Side-chain replacements in a minibinder against Ap4A hydrolase

The target was diadenosine tetraphosphate (Ap4A) hydrolase.

Target sequence: MDRLWAPWRAKYIESFSNEESKGKECLFCEKAKSNDDEKNLVLFRGETCYIIMNLFPYNSGHIMVVPYKHTSSFSSLTEEEMLELMKVIKKGISALEIALKPHGFNIGANLGRVSGAGIEDHIHFHIVPRWNGDTNFMPVISETKVISELLSDTYKKIKSALEKVSD

Starting binder sequence: DSERIEILEENEEFVVLKRGNIKYLRLLDKGKVVLQMIVRYDEDGEVESIVIIPYSKNGVKEF

Here is the predicted structure of the unmutated complex.
């Protein structure tokens, strides 16, 4: 599968591997347990999975849907977990349509160590909004302060939109 | 054969179909598919790829 590899994943992995965690801790598990959703960019908490916004987005509104279960294997998800995962992915897409009005989406999964994705033990699903003619030339790379301010505004827009999406 | 479709799960919210080494997971809303996840498995039974297709507000027939 050739569609899901993108350069921005390498940068996200670097910021994710906070040395304070001593390398064993899974960032997605830590974010799931956190008490400060806005600080941690957690947008929505379902029964078996949650939505979190990407810290270094290629496009505005890059979000991820992450099972709470720490597994690299899609097959280890129960049918109930798979059903909710799909509902939450759809909920995230609907919220992005309200908040940002993209023309389309790139959606894919990080399948753990087989893909070489860096957060190799915790499966997660990316939802990346796209606009016609967009080029990912936004400075996804360097301006941490600028990115942080844009993330806060985008977080609030998506959070508000999620409250409008019915289950 | 690989062209035969098997129904692995079916209810008002969710359908799981299998054809050969591919599973189709379909989320339904009011009888229409609003999101599909297509999971391809390799010869060892490991997931090789996942494609996720959202559909418009009214669901779709195949495009």
């Amino acid at each position: 599968m050739d569609r899901l590899w993108a350069p921005w994943r390498a940068k996200y992995i670097e910021s994710f591997s906070n040395e304070e965690s001593k390398g064993k801790e899974c960032l997605f598990c830590e974010k799931a347990k956190s008490n400060d959703d806005e600080k941690n960019l957690v947008l929505f908490r379902g029964e078996t999975c949650y939505i979190i916004m990407n810290l270094f987005p290629y496009n505005s509104g890059h979000i991820m849907v992450v099972p709470y279960k720490h597994t690299s294997s899609f097959s280890s998800l129960t049918e109930e977990e798979m059903l909710e995962l799909m509902k939450v992915i759809k909920k995230g897409i609907s919220a992005l349509e309200i908040a940002l009005k993209p023309h389309g989406f790139n959606i894919g999964a990080n399948l753990g160590r087989v893909s070489g994705a860096g957060i190799e033990d915790h499966i997660h699903f990316h939802i990346v909004p796209r606009w016609n003619g967009d080029t990912n030339f936004m400075p996804v790379i360097s301006e941490t302060k600028v990115i942080s301010e844009l993330l806060s505004d985008t977080y609030k827009k998506i959070k508000s939109a999620l409250e409008k999406v019915s289950d | 054969d690989s062209e035969r479709i098997e129904i692995l799960e079916e209810n008002e919210e969710f359908v799981v179909l299998k054809r050969g080494n591919i599973k189709y997971l379909r989320l339904l809303d009011k009888g229409k598919v609003v999101l599909q996840m297509i999971v391809r498995y390799d010869e060892d039974g490991e997931v090789e790829s996942i494609v996720i297709i959202p559909y418009s507000k009214n669901g779709v027939k195949e495009f």

All structures and changes in binding were predicted by computation, and none was confirmed by measurement.

Step 1. The E6Y/E9S/M37Q variant was built from the starting binder, the first parent sequence, and was predicted to bind about equally well. Ser9 removed a negative charge near the target's Glu79, while position 6 made no steady contact. The pose shifted, and Gln37 kept the methionine's contacts with target Phe74 and Met86 and added Met82. The replacements were not retained.

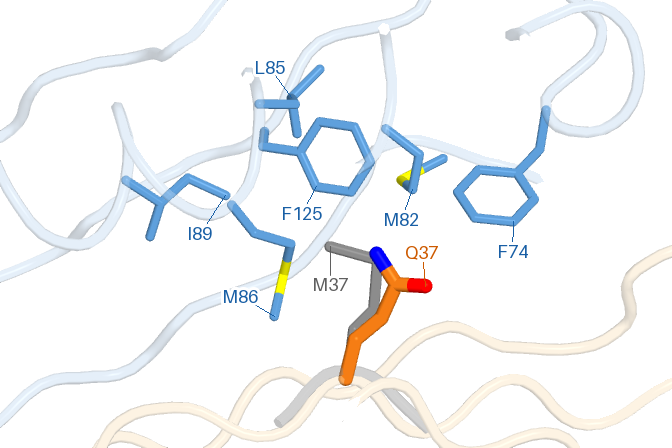
M37Q, with the old side chain in gray, the new one in orange, and target residues including Phe74, Met82 and Met86 in blue. In every panel, a dashed line is a polar contact in that particular model; the text follows the consensus of the predictions, so the two can differ.

Step 2. Following L25S/L27Q/Y55R, predicted binding was far worse than for the parent sequence, which was kept. Binder Leu25 and Leu27, on the third strand, had covered Met82, Met86, Lys87 and Lys90 of a target helix, and Tyr55 had made a backbone hydrogen bond to Lys90. The variant could not be placed reliably, probably because polar side chains were poor substitutes for the leucines on this surface.

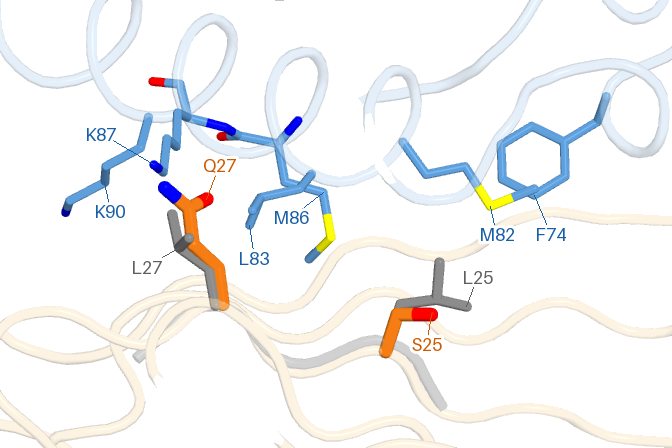
L25S and L27Q, laid onto the parent pose, near target Met82, Met86, Lys87 and Lys90.

Step 3. E9Q/V34L/P54A was flagged for a predicted loss of affinity and was dropped. Binder Leu34 lay against target Lys90 as valine had, and Gln9 only grazed Glu79. Pro54 had rested on target Ile93 and Ile107, which alanine scarcely reached, and binder Leu35 lost its contact with Lys90. Removing the proline ring from a nonpolar patch was the likeliest cause, though it was not tested alone.

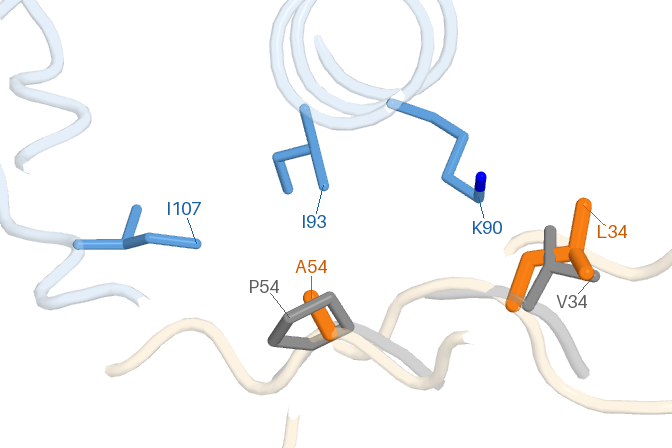
P54A and V34L with target Lys90, Ile93 and Ile107.

Step 4. Swapped into the parent sequence, E13K severely impaired modelled binding and was rejected. Glu13, in a binder loop, had formed a salt bridge with target Lys87; with lysine there, no dependable pose emerged. This single replacement showed the position's importance, presumably because it turned an attraction into a repulsion.

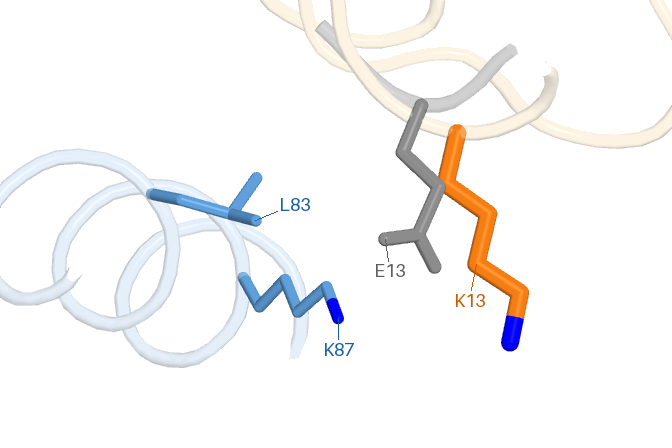
E13K with target Leu83 and Lys87.

Step 5. The V51E variant was predicted to be a stronger binder than the parent sequence, and took its place. Position 51 lay on the binder's fifth strand between the interface residues Ile50 and Ile52, and neighbouring side chains on a strand normally point in opposite directions. Neither valine nor glutamate touched the target steadily, so the contacts did not explain the gain.

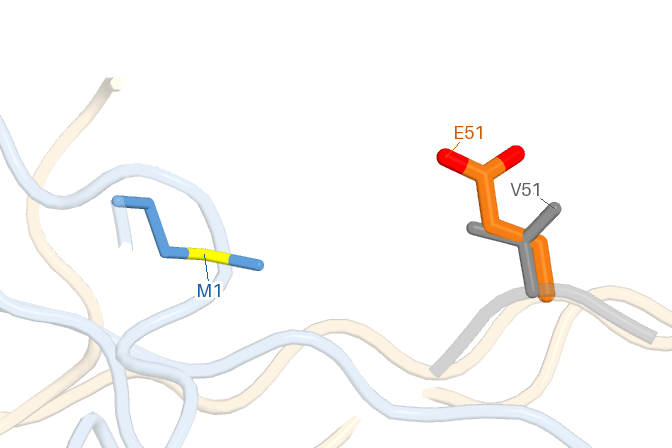
V51E with target Met1.

Step 6. After E13K/E51K/P54D, the target was expected to be bound far more weakly, and the parent sequence stood. Binder Lys13 lost the salt bridge to target Lys87, and position 51 remained out of contact. Asp54 formed a salt bridge with target Lys90 and still met Ile93, but gave up Ile107. The earlier result for E13K suggested that it could account for much of the loss.

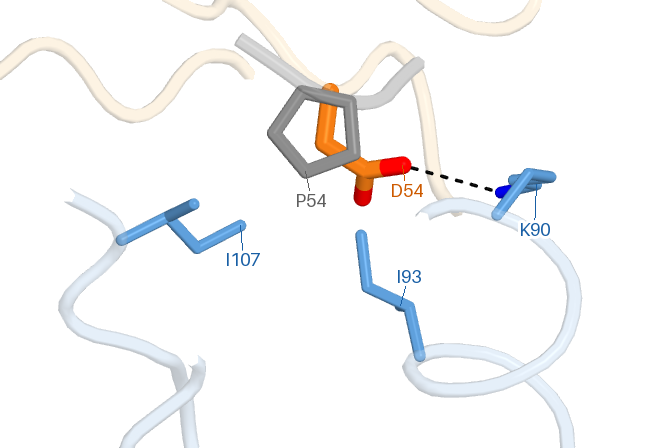
P54D with target Lys90, Ile93 and Ile107.

Step 7. E3N/E9S/K61P registered a predicted gain in affinity, and all three replacements entered the parent sequence. Where binder Glu9 had faced the like charge of target Glu79, serine formed a hydrogen bond, and binder Phe14 gained contacts with Glu79 and Met82. Positions 3 and 61 stayed off the interface. Relief of repulsion was a plausible contributor, although the same serine had brought neither this bond nor a net gain in step 1.

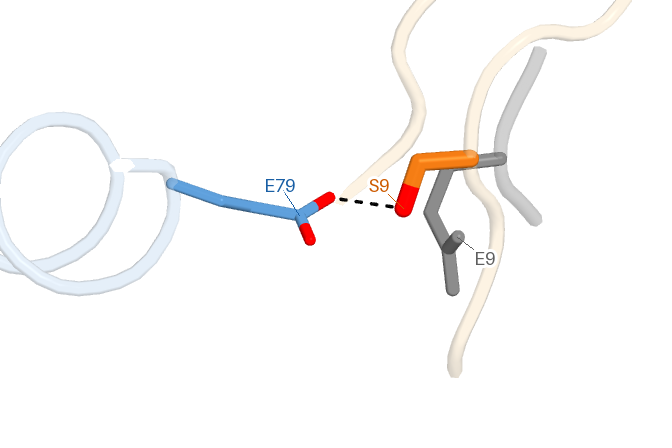
E9S with target Glu79.

Step 8. Introduced into the parent sequence, V34D/Y41N/D42Y left computed binding about the same and was not kept. Binder Asp34 preserved valine's packing against target Lys90 and added a salt bridge and a backbone hydrogen bond. Position 41 lost faint contacts with target Phe74 and Ser75, as did position 42 with Arg113. These losses, or the cost of stripping water from charged groups, may have offset the new bonds.

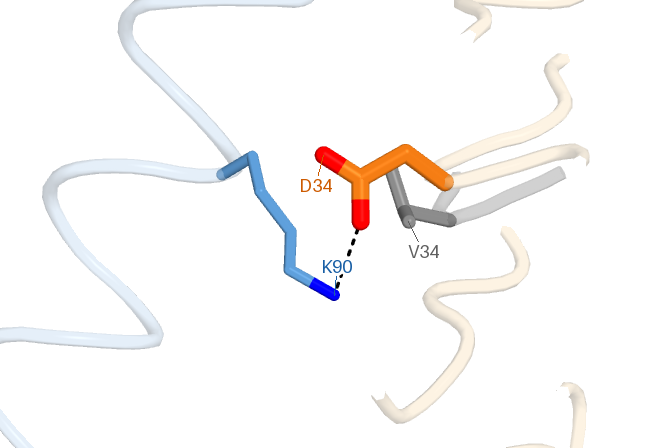
V34D with target Lys90.

Step 9. The N11T variant was modelled as neither stronger nor weaker than the parent sequence, which stayed in place. Neither asparagine nor threonine at this first-strand position of the binder made lasting contact with the target, consistent with the result.

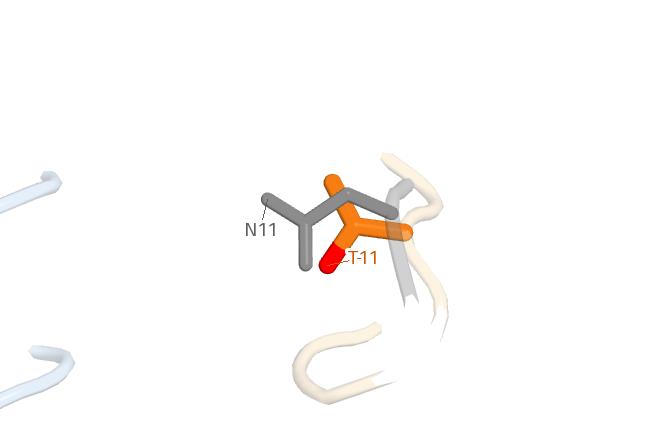
N11T, with no target residue near enough to be drawn.

Step 10. Following L27D/Q36R/S49T, predicted binding fell far below that of the parent sequence, and the variant was discarded. Binder Asp27 lost the leucine's hold on the target helix, Arg36 lost a marginal contact with Met86, and Thr49 brushed Ala109 and Asn110 instead of Leu111. The whole binder shifted. As in step 2, a polar residue at position 27 seemed ill suited to covering target Met86.

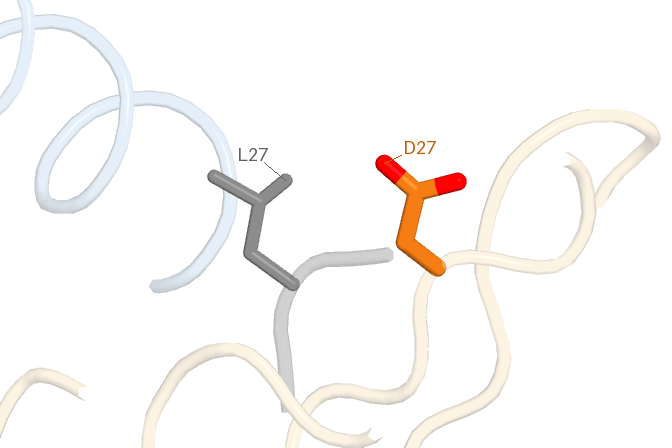
L27D, with the old binder laid onto the new pose and no target residue within drawing range.

Step 11. E10K/L25W/N58D was flagged for a predicted rise in affinity and became the parent sequence. Binder Trp25 kept the leucine's contacts with target Met82 and Met86 and extended to Glu79, while positions 10 and 58 made no steady contact. Binder Leu35 regained Lys90, although Phe14 left Met82 and Met37 left Phe74. The broad indole ring probably helped by covering more of the helix, but its effect was not isolated.

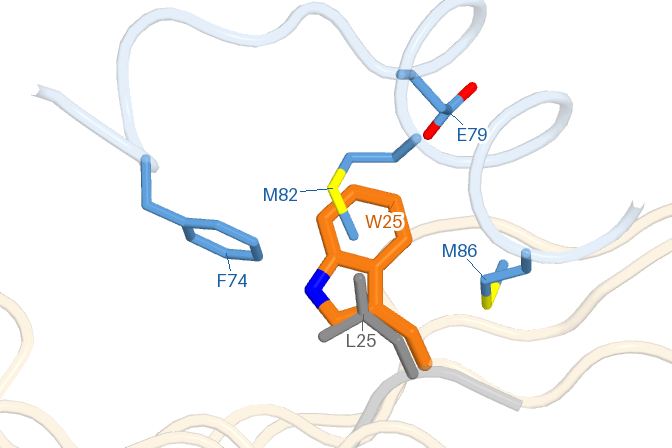
L25W with target Phe74, Glu79, Met82 and Met86.

Step 12. Placed in the parent sequence, E13Q/F14Y/R26L impaired predicted binding and was not adopted. Binder Gln13 held target Lys87 by a hydrogen bond in place of the salt bridge. Tyr14 hydrogen-bonded to target Glu79, which Ser9 no longer did, and lost the phenylalanine's packing against Met86; position 26 also ceased to graze Met86. The new polar contacts, including a salt bridge from binder Glu62 to Lys90, apparently did not repay those losses.

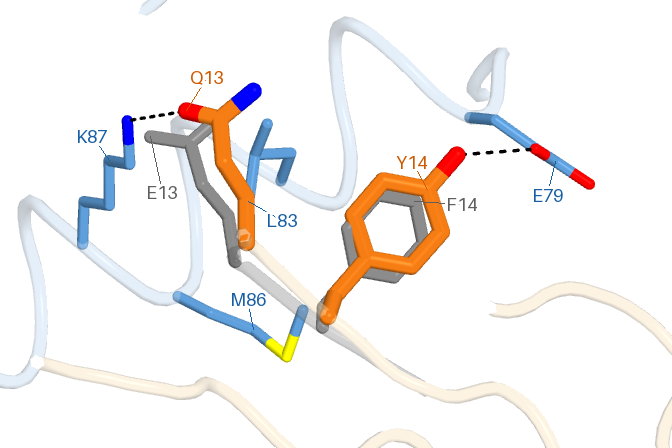
F14Y and E13Q with target Glu79, Leu83, Met86 and Lys87.

Step 13. The L27V/V39S/I52T variant was computed to be much the weaker binder, so the parent sequence remained. Binder Val27 kept target Met86 but lost Lys87, Ser39 hardly reached Phe74, and Thr52 kept Ile107 but lost Ile89 and Phe125. Every new side chain was smaller and two were polar, suggesting that hydrophobic packing had thinned across three strands at once.

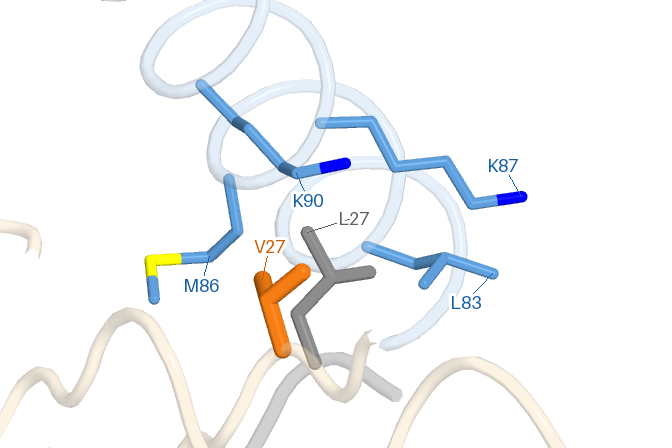
L27V with target Leu83, Met86, Lys87 and Lys90.

Step 14. With F14D, the target was expected to be bound far worse than by the parent sequence, which was retained. Phe14, on the binder's second strand, had spanned target Glu79, Leu83 and Met86; aspartate met only Leu83, and the pose moved. The replacement probably both removed a large nonpolar surface and set a charge against a hydrophobic patch.

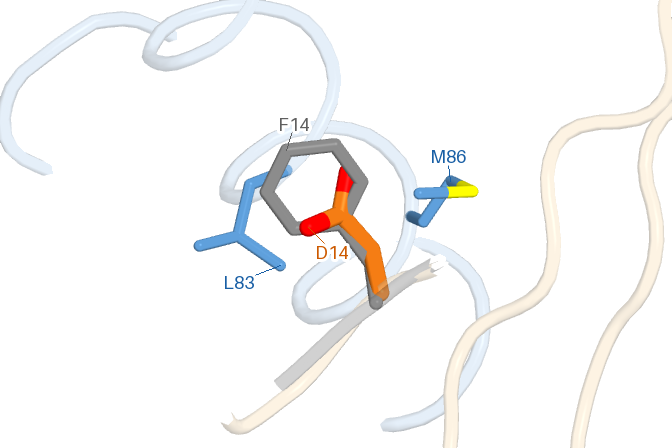
F14D with target Leu83 and Met86, the old binder laid onto the new pose.

Step 15. W25V/V39I/F63V registered a predicted drop in affinity and was set aside. Binder Val25 still touched target Met82 and Met86 but fell short of Glu79, which Ser9 and Phe14 also released. Ile39 met target Phe74 as valine had, and position 63 stayed out of contact. Together with step 11, this suggested a preference for bulk at position 25.

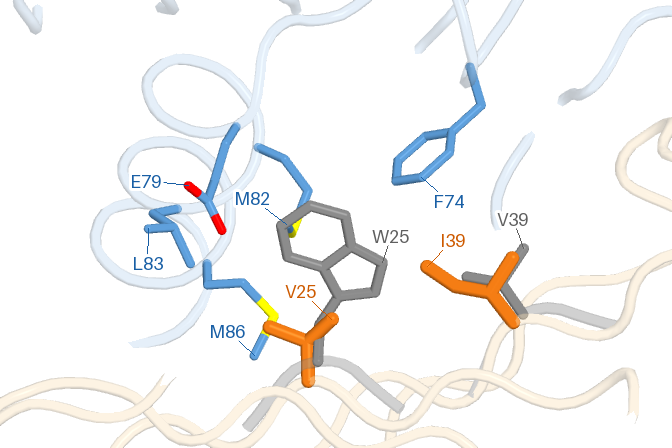
W25V and V39I with target Phe74, Glu79, Met82 and Met86.

Step 16. Swapped into the parent sequence, S9A/E13R/D29P weakened modelled binding and was not carried forward. Binder Ala9 lost the hydrogen bond to target Glu79, Pro29 lost a faint contact with Asp167, and Phe14 came away from Met86. Arg13 put a positive charge beside target Lys87 where the salt bridge had been, the most likely cause given the effect of lysine there.

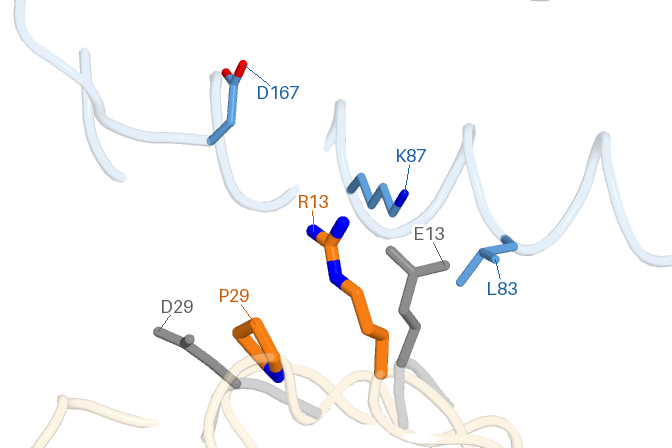
E13R and D29P with target Leu83, Lys87 and Asp167.

Step 17. The N3K/S9M/D58N variant was predicted to bind about as well as the parent sequence and did not displace it. Binder positions 3 and 58 remained off the interface, and Met9 only skimmed target Glu79. The serine's hydrogen bond therefore appeared dispensable, and the absence of a negative charge may have mattered more.

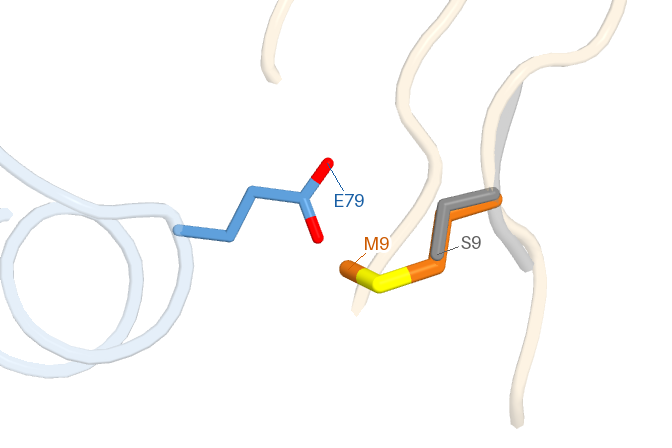
S9M with target Glu79, the old binder laid onto the new pose.

The best design overall arose in step 11 and carried E3N/E9S/E10K/L25W/V51E/N58D/K61P. It was predicted to bind far better than the starting binder, through a confidently modelled interface.

Final binder sequence: DSNRIEILSKNEEFVVLKRGNIKYWRLLDKGKVVLQMIVRYDEDGEVESIEIIPYSKDGVPEF

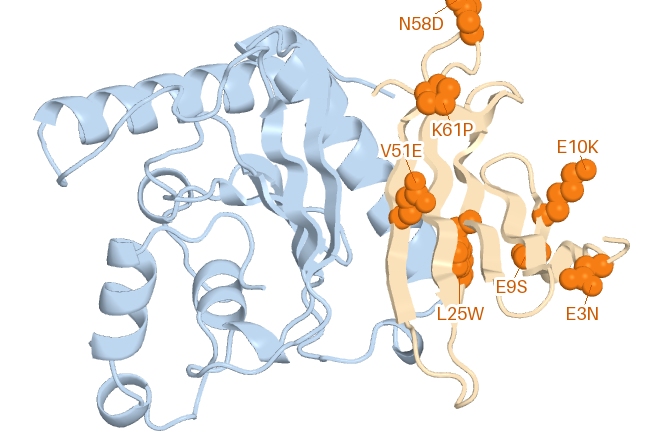
The final complex, with the target in pale blue, the binder in pale orange and the side chains that differ from the start as orange spheres.

The predictions favored a binder whose strands presented a broad nonpolar face. Against the target helix around Met86, they favored phenylalanine at binder position 14, a bulky residue such as tryptophan at 25 and leucine at 27, with Leu35 and Met37 alongside. Binder Val39, Val47, Ile50, Ile52 and Pro54 covered the adjoining patch of target Phe74, Ile89, Ile93, Ile107, Leu111 and Phe125. Variants with smaller or more polar residues at binder positions 14, 25, 27, 39, 52 or 54 were predicted to bind worse, though only position 14 was tested alone.

Among polar residues, the predictions favored glutamate at binder position 13, opposite target Lys87, and less certainly an uncharged residue at 9, beside target Glu79. They also favored binder Glu51, for reasons the contacts did not reveal, whereas variants with added salt bridges to target Lys90 showed no net gain. The changes they most clearly disfavored were a positive charge at binder position 13 and a charged or small polar side chain over the target's Met86 patch.